User: My target is a NUDIX family hydrolase from Enterococcus: MIKKKWIAGIVMLTQLDGTKLFLIKQEQGKMHLVSTPGSAEKTGLASILEVLKEEANIEISRLKLLELTNGVIAGTNVPLFVFELDEQVDVPNQLPEGYLWQSFGQMQKVIQKFEIEGMPYF

My starting binder is a nanobody: AVQLQASGGGFVQPGGSLRLSCAASGFTDSISATGWFRQAPGKEREFVSAITKVLLLTYYADSVKGRFTISRDNSKNTVYLQMNSLRAEDTATYYCAALDIRLNIDGNEYDYWGQGTQVTVSS

Predicted starting complex, target first:
Amino acid sequence: MIKKKWIAGIVMLTQLDGTKLFLIKQEQGKMHLVSTPGSAEKTGLASILEVLKEEANIEISRLKLLELTNGVIAGTNVPLFVFELDEQVDVPNQLPEGYLWQSFGQMQKVIQKFEIEGMPYF
Amino acid sequence: AVQLQASGGGFVQPGGSLRLSCAASGFTDSISATGWFRQAPGKEREFVSAITKVLLLTYYADSVKGRFTISRDNSKNTVYLQMNSLRAEDTATYYCAALDIRLNIDGNEYDYWGQGTQVTVSS
């Protein structure tokens, strides 16, 4: 079986009081990073932006790439794109079912599943 | 432009500790990761450790895992490398370097380099 390369993305939103929130996907009661299998037809960046736009209803024209790094899941390198949503709000906009804004601490618990190896290059 | 100032090197006995600092100044808004490399005389420069700016993910070369700890103080734009249980083979010039997400979107080389700081572990 040929395994697809996975790509992950994180969206950070800064509230007006300076508090930061992070987009997390919830499936079957479990929290994950937003992710998608890669394809030969699209870059990893294009693939993750498409999922953010179409599934999470994120206005991707307002995203700024802050950080590009990687993690290892089950022996496979997973590129991790970190965006800032260029919009400050008092209350985050309603997300589609299965998507949540979560604290940095909750996001860190999700990321603890990654094994970190090498250096932050792609 | 970004300027990186590395400091904290010195002479130490085997088993000792040192803490290196890398202070960044200038236009740092697009720095996404900061790390340490080292080069001993007659050897190629090698990766030691790095930390990312937003998620604070840490990376270590196998040779230093468990002995070195990298951390970041965002209020001071400074990255630290705590080096414990030092060995003679850790003797090298240590360089801090930073990755600028605007300059290196393909991510294969660090964009800014500081002057080195010498670490010497006497045998």

How does it sit on the target?

Advisor: Every structure and outcome here is a computer prediction, with nothing measured. Numbering is sequential along each chain, with no antibody scheme.

CDR2 supplies most of the interface. Binder T52 hydrogen-bonds to target E67, as do K53, V54 and L55 through the backbone. L55 lies among target I10, L80, V82, M107 and I111, while binder Y59 hydrogen-bonds to target T69 and the N70 backbone. Binder A33, F37 and F47 meet the target loop around M119 and P120, and I101 of CDR3 rests against target L65 and L68.

User: After A to R at position 33 and V to I at position 54, how well does it bind?

Advisor: Probably better than before. In CDR1, R33 keeps the contact with target P120, and I54 keeps valine's contacts with target L66, E67 and V82. Binder I101 gains target L66, while binder A50 loses P120. The larger side chains may fit more snugly, though neither can be credited alone. This mutant becomes the incumbent, the design that further replacements build on.

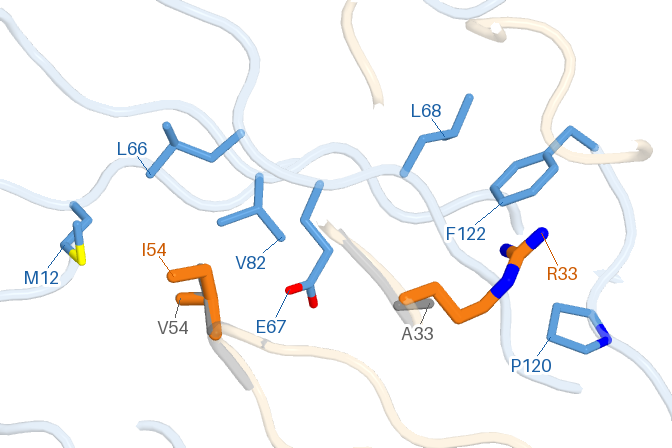
A to R at position 33 and V to I at position 54, with old side chains gray, new ones orange, and target residues, including E67 and P120, blue. Only one of the repeated predictions is pictured each time, with dashes for its possible hydrogen bonds; the text counts only contacts that most of the models share.

User: Would L to N at position 55 with D to Y at position 106 bind better or worse than the incumbent?

Advisor: Far worse, by prediction, and no reliable pose emerges. Binder D106 has no stable contact to lose, so the likelier cause is polar asparagine replacing L55 in a hydrophobic pocket.

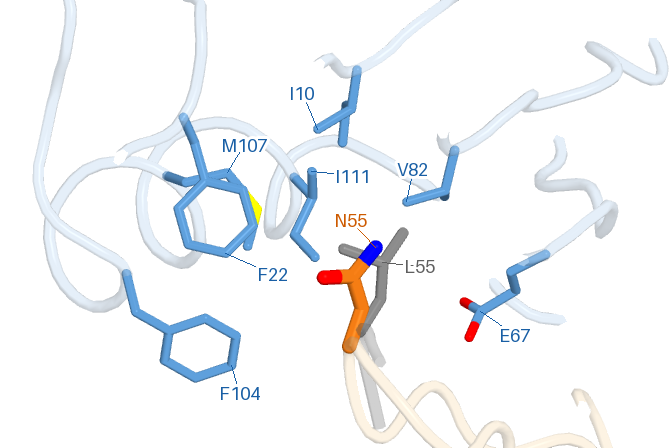
L to N at position 55, overlaid on the earlier pose, near target I10, V82 and M107.

User: Does T to R at position 58 with D to S at position 106 enhance binding?

Advisor: No, predicted binding is essentially unaltered. Either residue at 58 only grazes target I116, and S106 just brushes target F122. Some contacts lapse elsewhere, including binder L55 with target L80, at no evident cost. The incumbent stays.

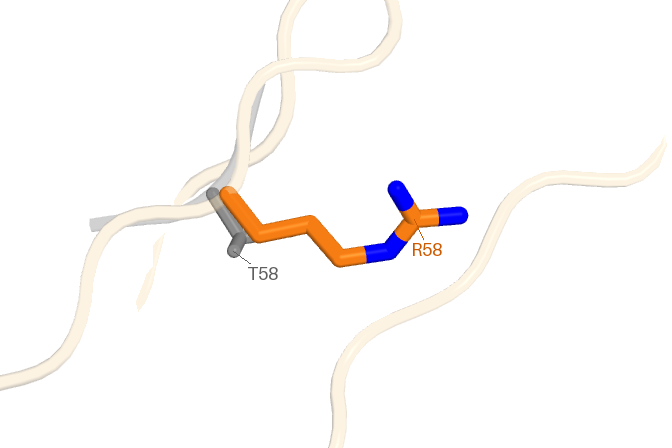
T to R at position 58, with no target residue near enough to draw.

User: Would switching to T to K at position 52 and I to F at position 105 improve the binder?

Advisor: No, it is a large predicted setback, and the mutant cannot be placed with confidence. In the incumbent, T52 fits against target E67 and T69, and I105 touches target L65. Lysine could complement E67's charge but may be too long here; the phenylalanine could also be responsible.

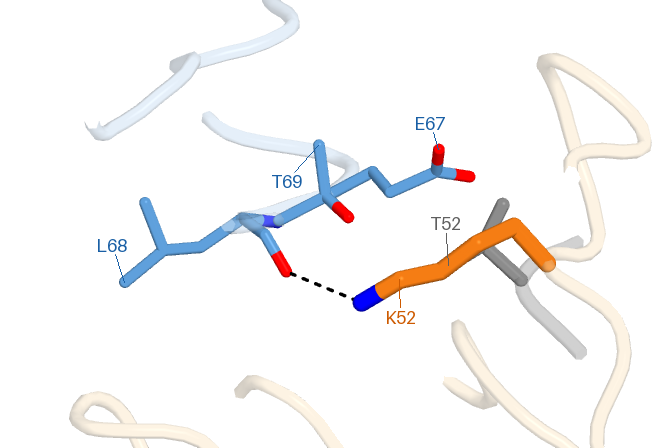
T to K at position 52, near target E67, L68 and T69.

User: How well does it bind after R to Y at position 33 alone?

Advisor: Probably less well. Y33 leaves target P120 for L68 and T69, hydrogen-bonding to both, and binder I101 loses target L66. The new bonds apparently do not repay the lost packing.

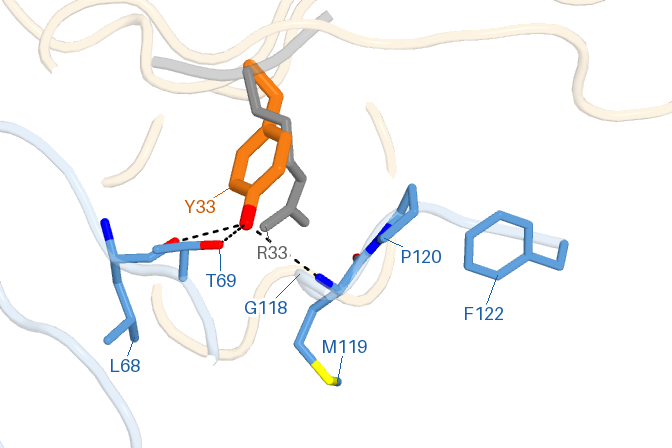
R to Y at position 33, near target L68, T69 and P120.

User: Is L to K at position 99 better or worse than the incumbent?

Advisor: Far better, the prediction says. L99 in CDR3 has no lasting contact, whereas K99 lies against target F122, and binder R33 gains a hydrogen bond to that residue's backbone. Lysine's long stem can line an aromatic ring while leaving its charge exposed. Securing F122 seems to outweigh binder L55 and Y59 losing target L80 and G118, respectively. This mutant is the new incumbent.

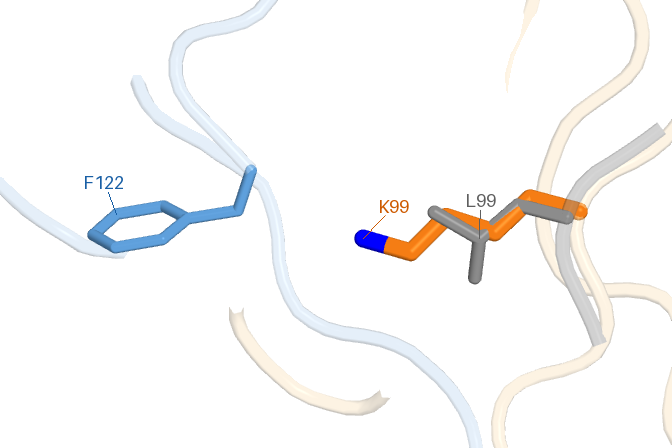
L to K at position 99, near target F122.

User: Does I to P at position 105 with D to Y at position 106 enhance binding?

Advisor: Yes, it is predicted to. Position 105 stays marginal, but Y106 exchanges aspartate's contact with target F122 for L68 and F81, a hydrophobic surface suited to an aromatic ring. Proline may also stiffen CDR3, and both replacements carry forward. Y106 fitting here points further to N55 as the problem in their earlier pairing.

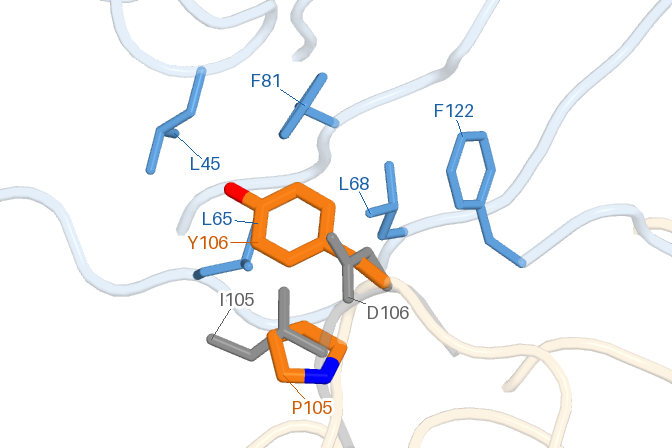
I to P at position 105 and D to Y at position 106, near target L68, F81 and F122.

User: Would adopting I to L at position 101 and Y to I at position 106 be an improvement?

Advisor: No, a major setback is expected. L101 keeps target L65 and L66 but loses E67, and I106 touches target F122 instead of L68 and F81. Losing the ring is a plausible cause, though altered branching at 101 may matter too.

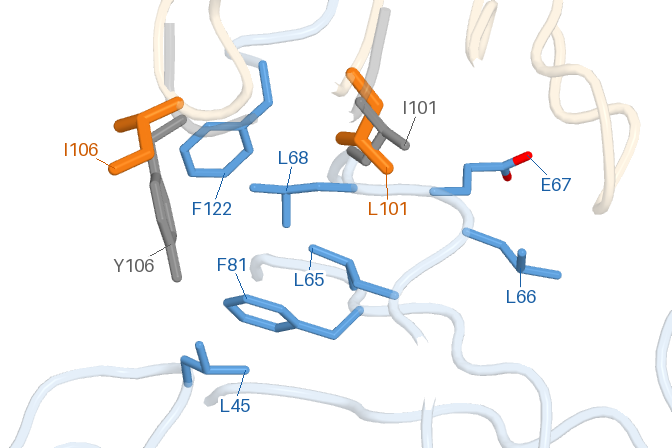
I to L at position 101 and Y to I at position 106, near target L65, E67 and F81.

User: After N to Q at position 108, how well does it bind?

Advisor: Probably about as well as before. N108 rests on target F122, while the longer amide only skims target M119, P120 and Y121. Binder L55 also picks up target I111. N108's contact seems dispensable, but the incumbent stays.

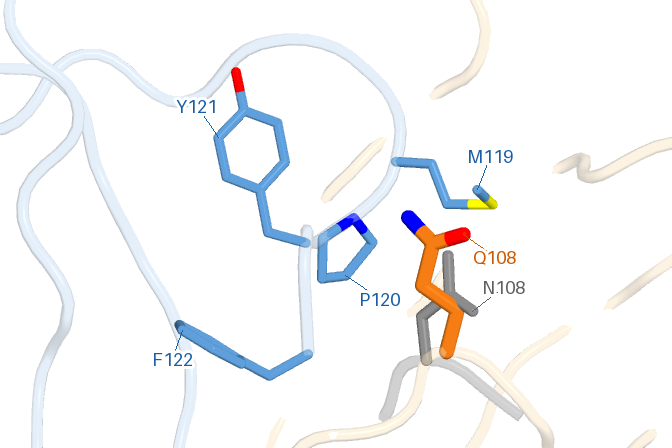
N to Q at position 108, near target M119 through F122.

User: Would L to Y at position 55 bind better or worse?

Advisor: Much worse in the prediction, with no dependable pose. L55 nestles among target I10, V82 and M107, where tyrosine is probably too bulky and its hydroxyl poorly matched. Taken with asparagine, this suggests the pocket selects for both size and nonpolar character.

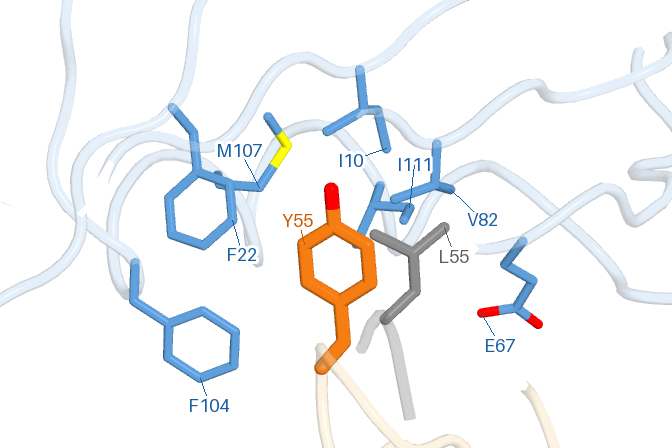
L to Y at position 55, near target I10, V82 and M107.

User: Does T to V at position 52 with I to F at position 101 enhance binding?

Advisor: No, it sharply reduces predicted binding and leaves the pose uncertain. Valine matches threonine's shape but has no hydroxyl to offer target E67. Phenylalanine may crowd target L65, L66 and E67, where I101 fits. Either could be at fault.

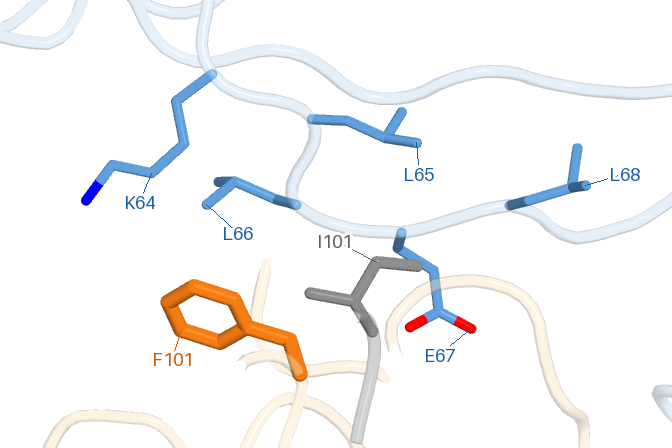
I to F at position 101, near target K64 through L68.

User: Would I to P at position 54 with L to I at position 57 improve on the incumbent?

Advisor: No, it is a predicted setback. I57 keeps target I111 and I116. P54 gains target M12 but loses the backbone hydrogen bond to E67, consistent with proline lacking an amide hydrogen. Binder S32, A50 and T52 also shed contacts, which extra packing by binder L55 apparently cannot offset.

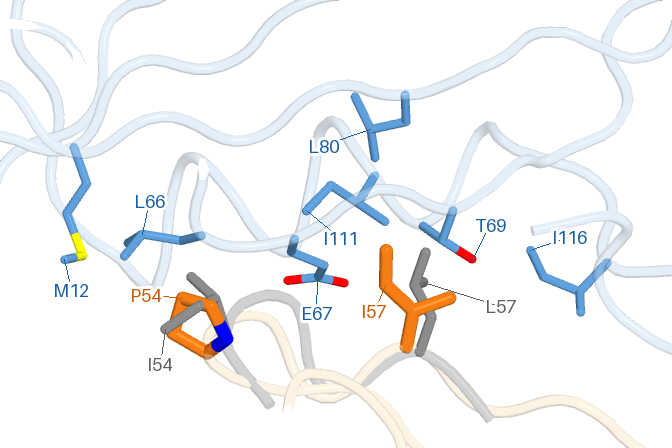
I to P at position 54 and L to I at position 57, near target M12, E67 and I116.

User: How well does it bind after T to L at position 58 and Y to V at position 110?

Advisor: Probably less well. Position 58 still grazes target I116, and V110 loses tyrosine's faint touch on target P120. Binder R33 shifts its hydrogen bonding from the backbone of target F122 to those of L68 and Y121. These contacts do not clearly explain the decline.

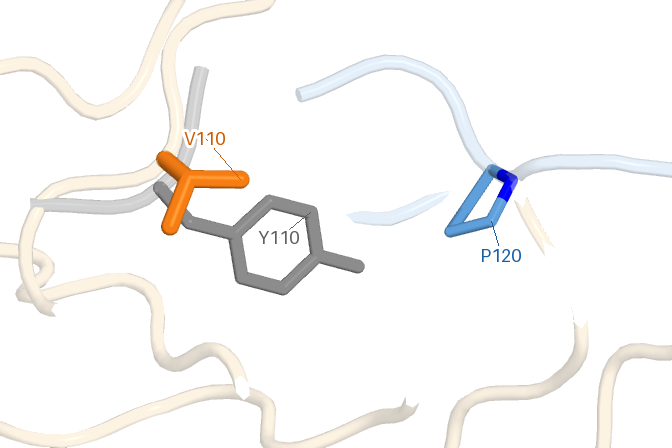
Y to V at position 110, near target P120.

User: Is R to L at position 33 with I to R at position 101 better or worse?

Advisor: Far worse, as computed. L33 keeps target P120 but loses the hydrogen bond to F122, and binder K99 leaves F122 too. R101 bonds to the backbone of target L65, but gives up packing against L65 and E67 and brings positive charge near target K64. Repulsion and a loosened loop may both contribute.

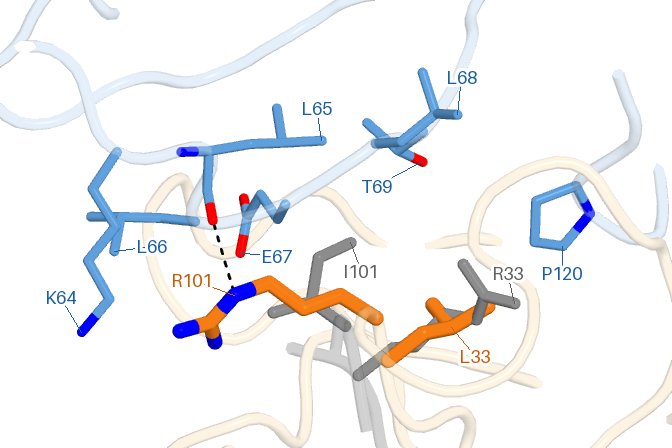
R to L at position 33 and I to R at position 101, near target K64, L65 and P120.

User: Does I to F at position 54 with R to D at position 102 enhance binding?

Advisor: No, modelled binding falls. D102 removes a like charge near target K64 but finds no steady partner. F54 keeps target L66 and reaches M12, losing V82 and E67. Binder positions 53 and 54 both lose their backbone bonds to E67, suggesting that the ring displaces this stretch of CDR2.

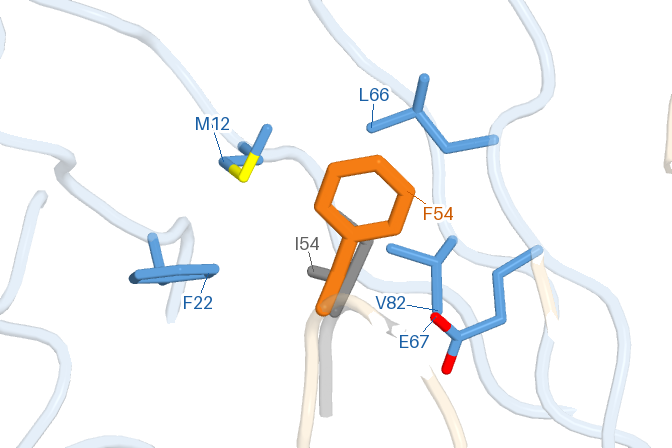
I to F at position 54, near target M12, L66 and E67.

User: Would taking Y to I at position 59 improve the binder?

Advisor: No, expect a setback. I59 contacts target I116, E117 and G118, but loses P120 and cannot make tyrosine's hydrogen bonds to T69 and N70. Binder R33 and K99 also release target F122, so tyrosine may help position the wider interface.

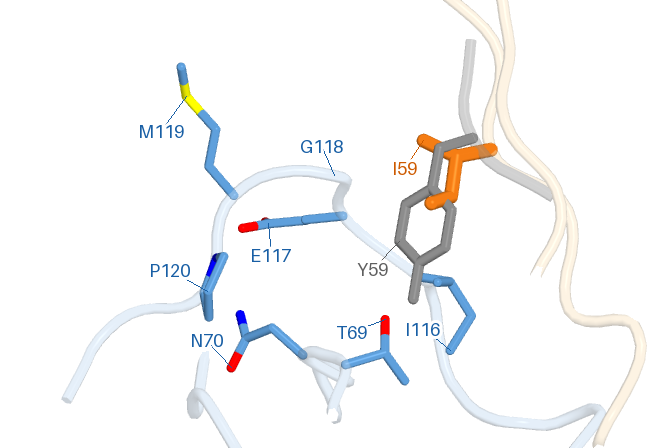
Y to I at position 59, near target T69, N70 and I116.

User: After S to D at position 32 and P to N at position 105, how well does it bind?

Advisor: Probably less well than before. D32 stays against target E67 and adds a bond to the L68 backbone, while N105 loses proline's light contacts with target L65, L68 and F122. Neighboring negative charges or a floppier CDR3 could outweigh the new bond.

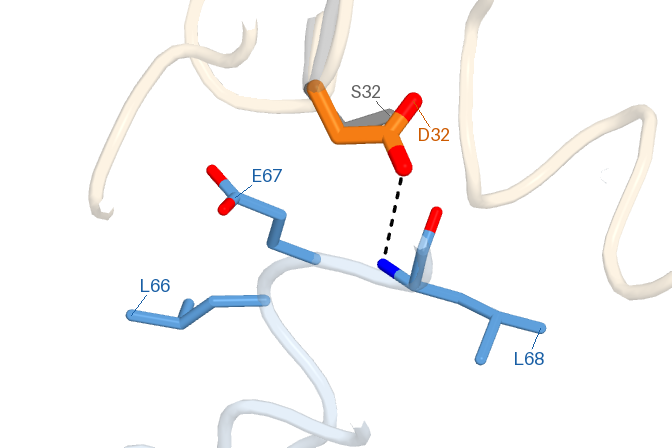
S to D at position 32, near target L66, E67 and L68.

User: Which design comes out best, and what does this target want?

Advisor: The incumbent, predicted to bind far better than the start. It carries A to R at position 33, V to I at position 54, L to K at position 99, I to P at position 105 and D to Y at position 106.

Its sequence is: AVQLQASGGGFVQPGGSLRLSCAASGFTDSISRTGWFRQAPGKEREFVSAITKILLLTYYADSVKGRFTISRDNSKNTVYLQMNSLRAEDTATYYCAAKDIRLNPYGNEYDYWGQGTQVTVSS

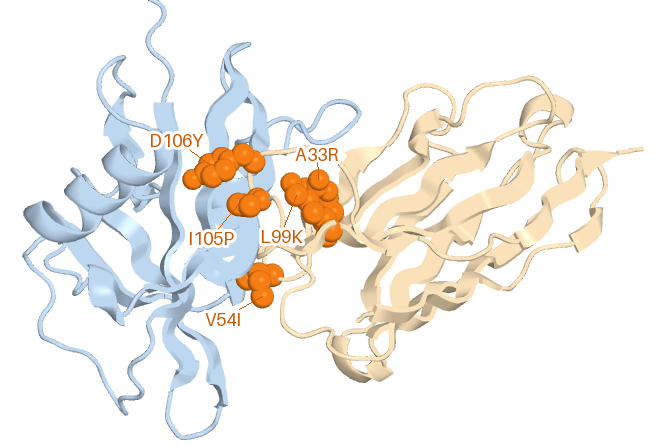
The final complex, with the target pale blue, the binder pale orange and side chains that differ from the start as orange spheres.

The predictions favor a CDR2 that keeps its hydrogen bonds to target E67, with small, hydroxyl-bearing T52, aliphatic I54, and L55 in the hydrophobic pocket. They also favor Y59 bonding to target T69 and N70, long, basic R33 and K99 around target F122, branched I101 on target L65 and L66, and aromatic Y106, alongside P105, on target L68 and F81. Single replacements support the choices at 33, 55, 59 and 99; the rest are inferred from pairs. Binder position 108 appears to tolerate a conservative change.

They disfavor polar or bulky residues at binder position 55, tyrosine at 33 and isoleucine at 59. Paired mutants also caution against replacing T52 or I101, putting proline or a large ring at 54, and adding like charges near target K64 or E67. A new hydrogen bond alone does not ensure better predicted binding.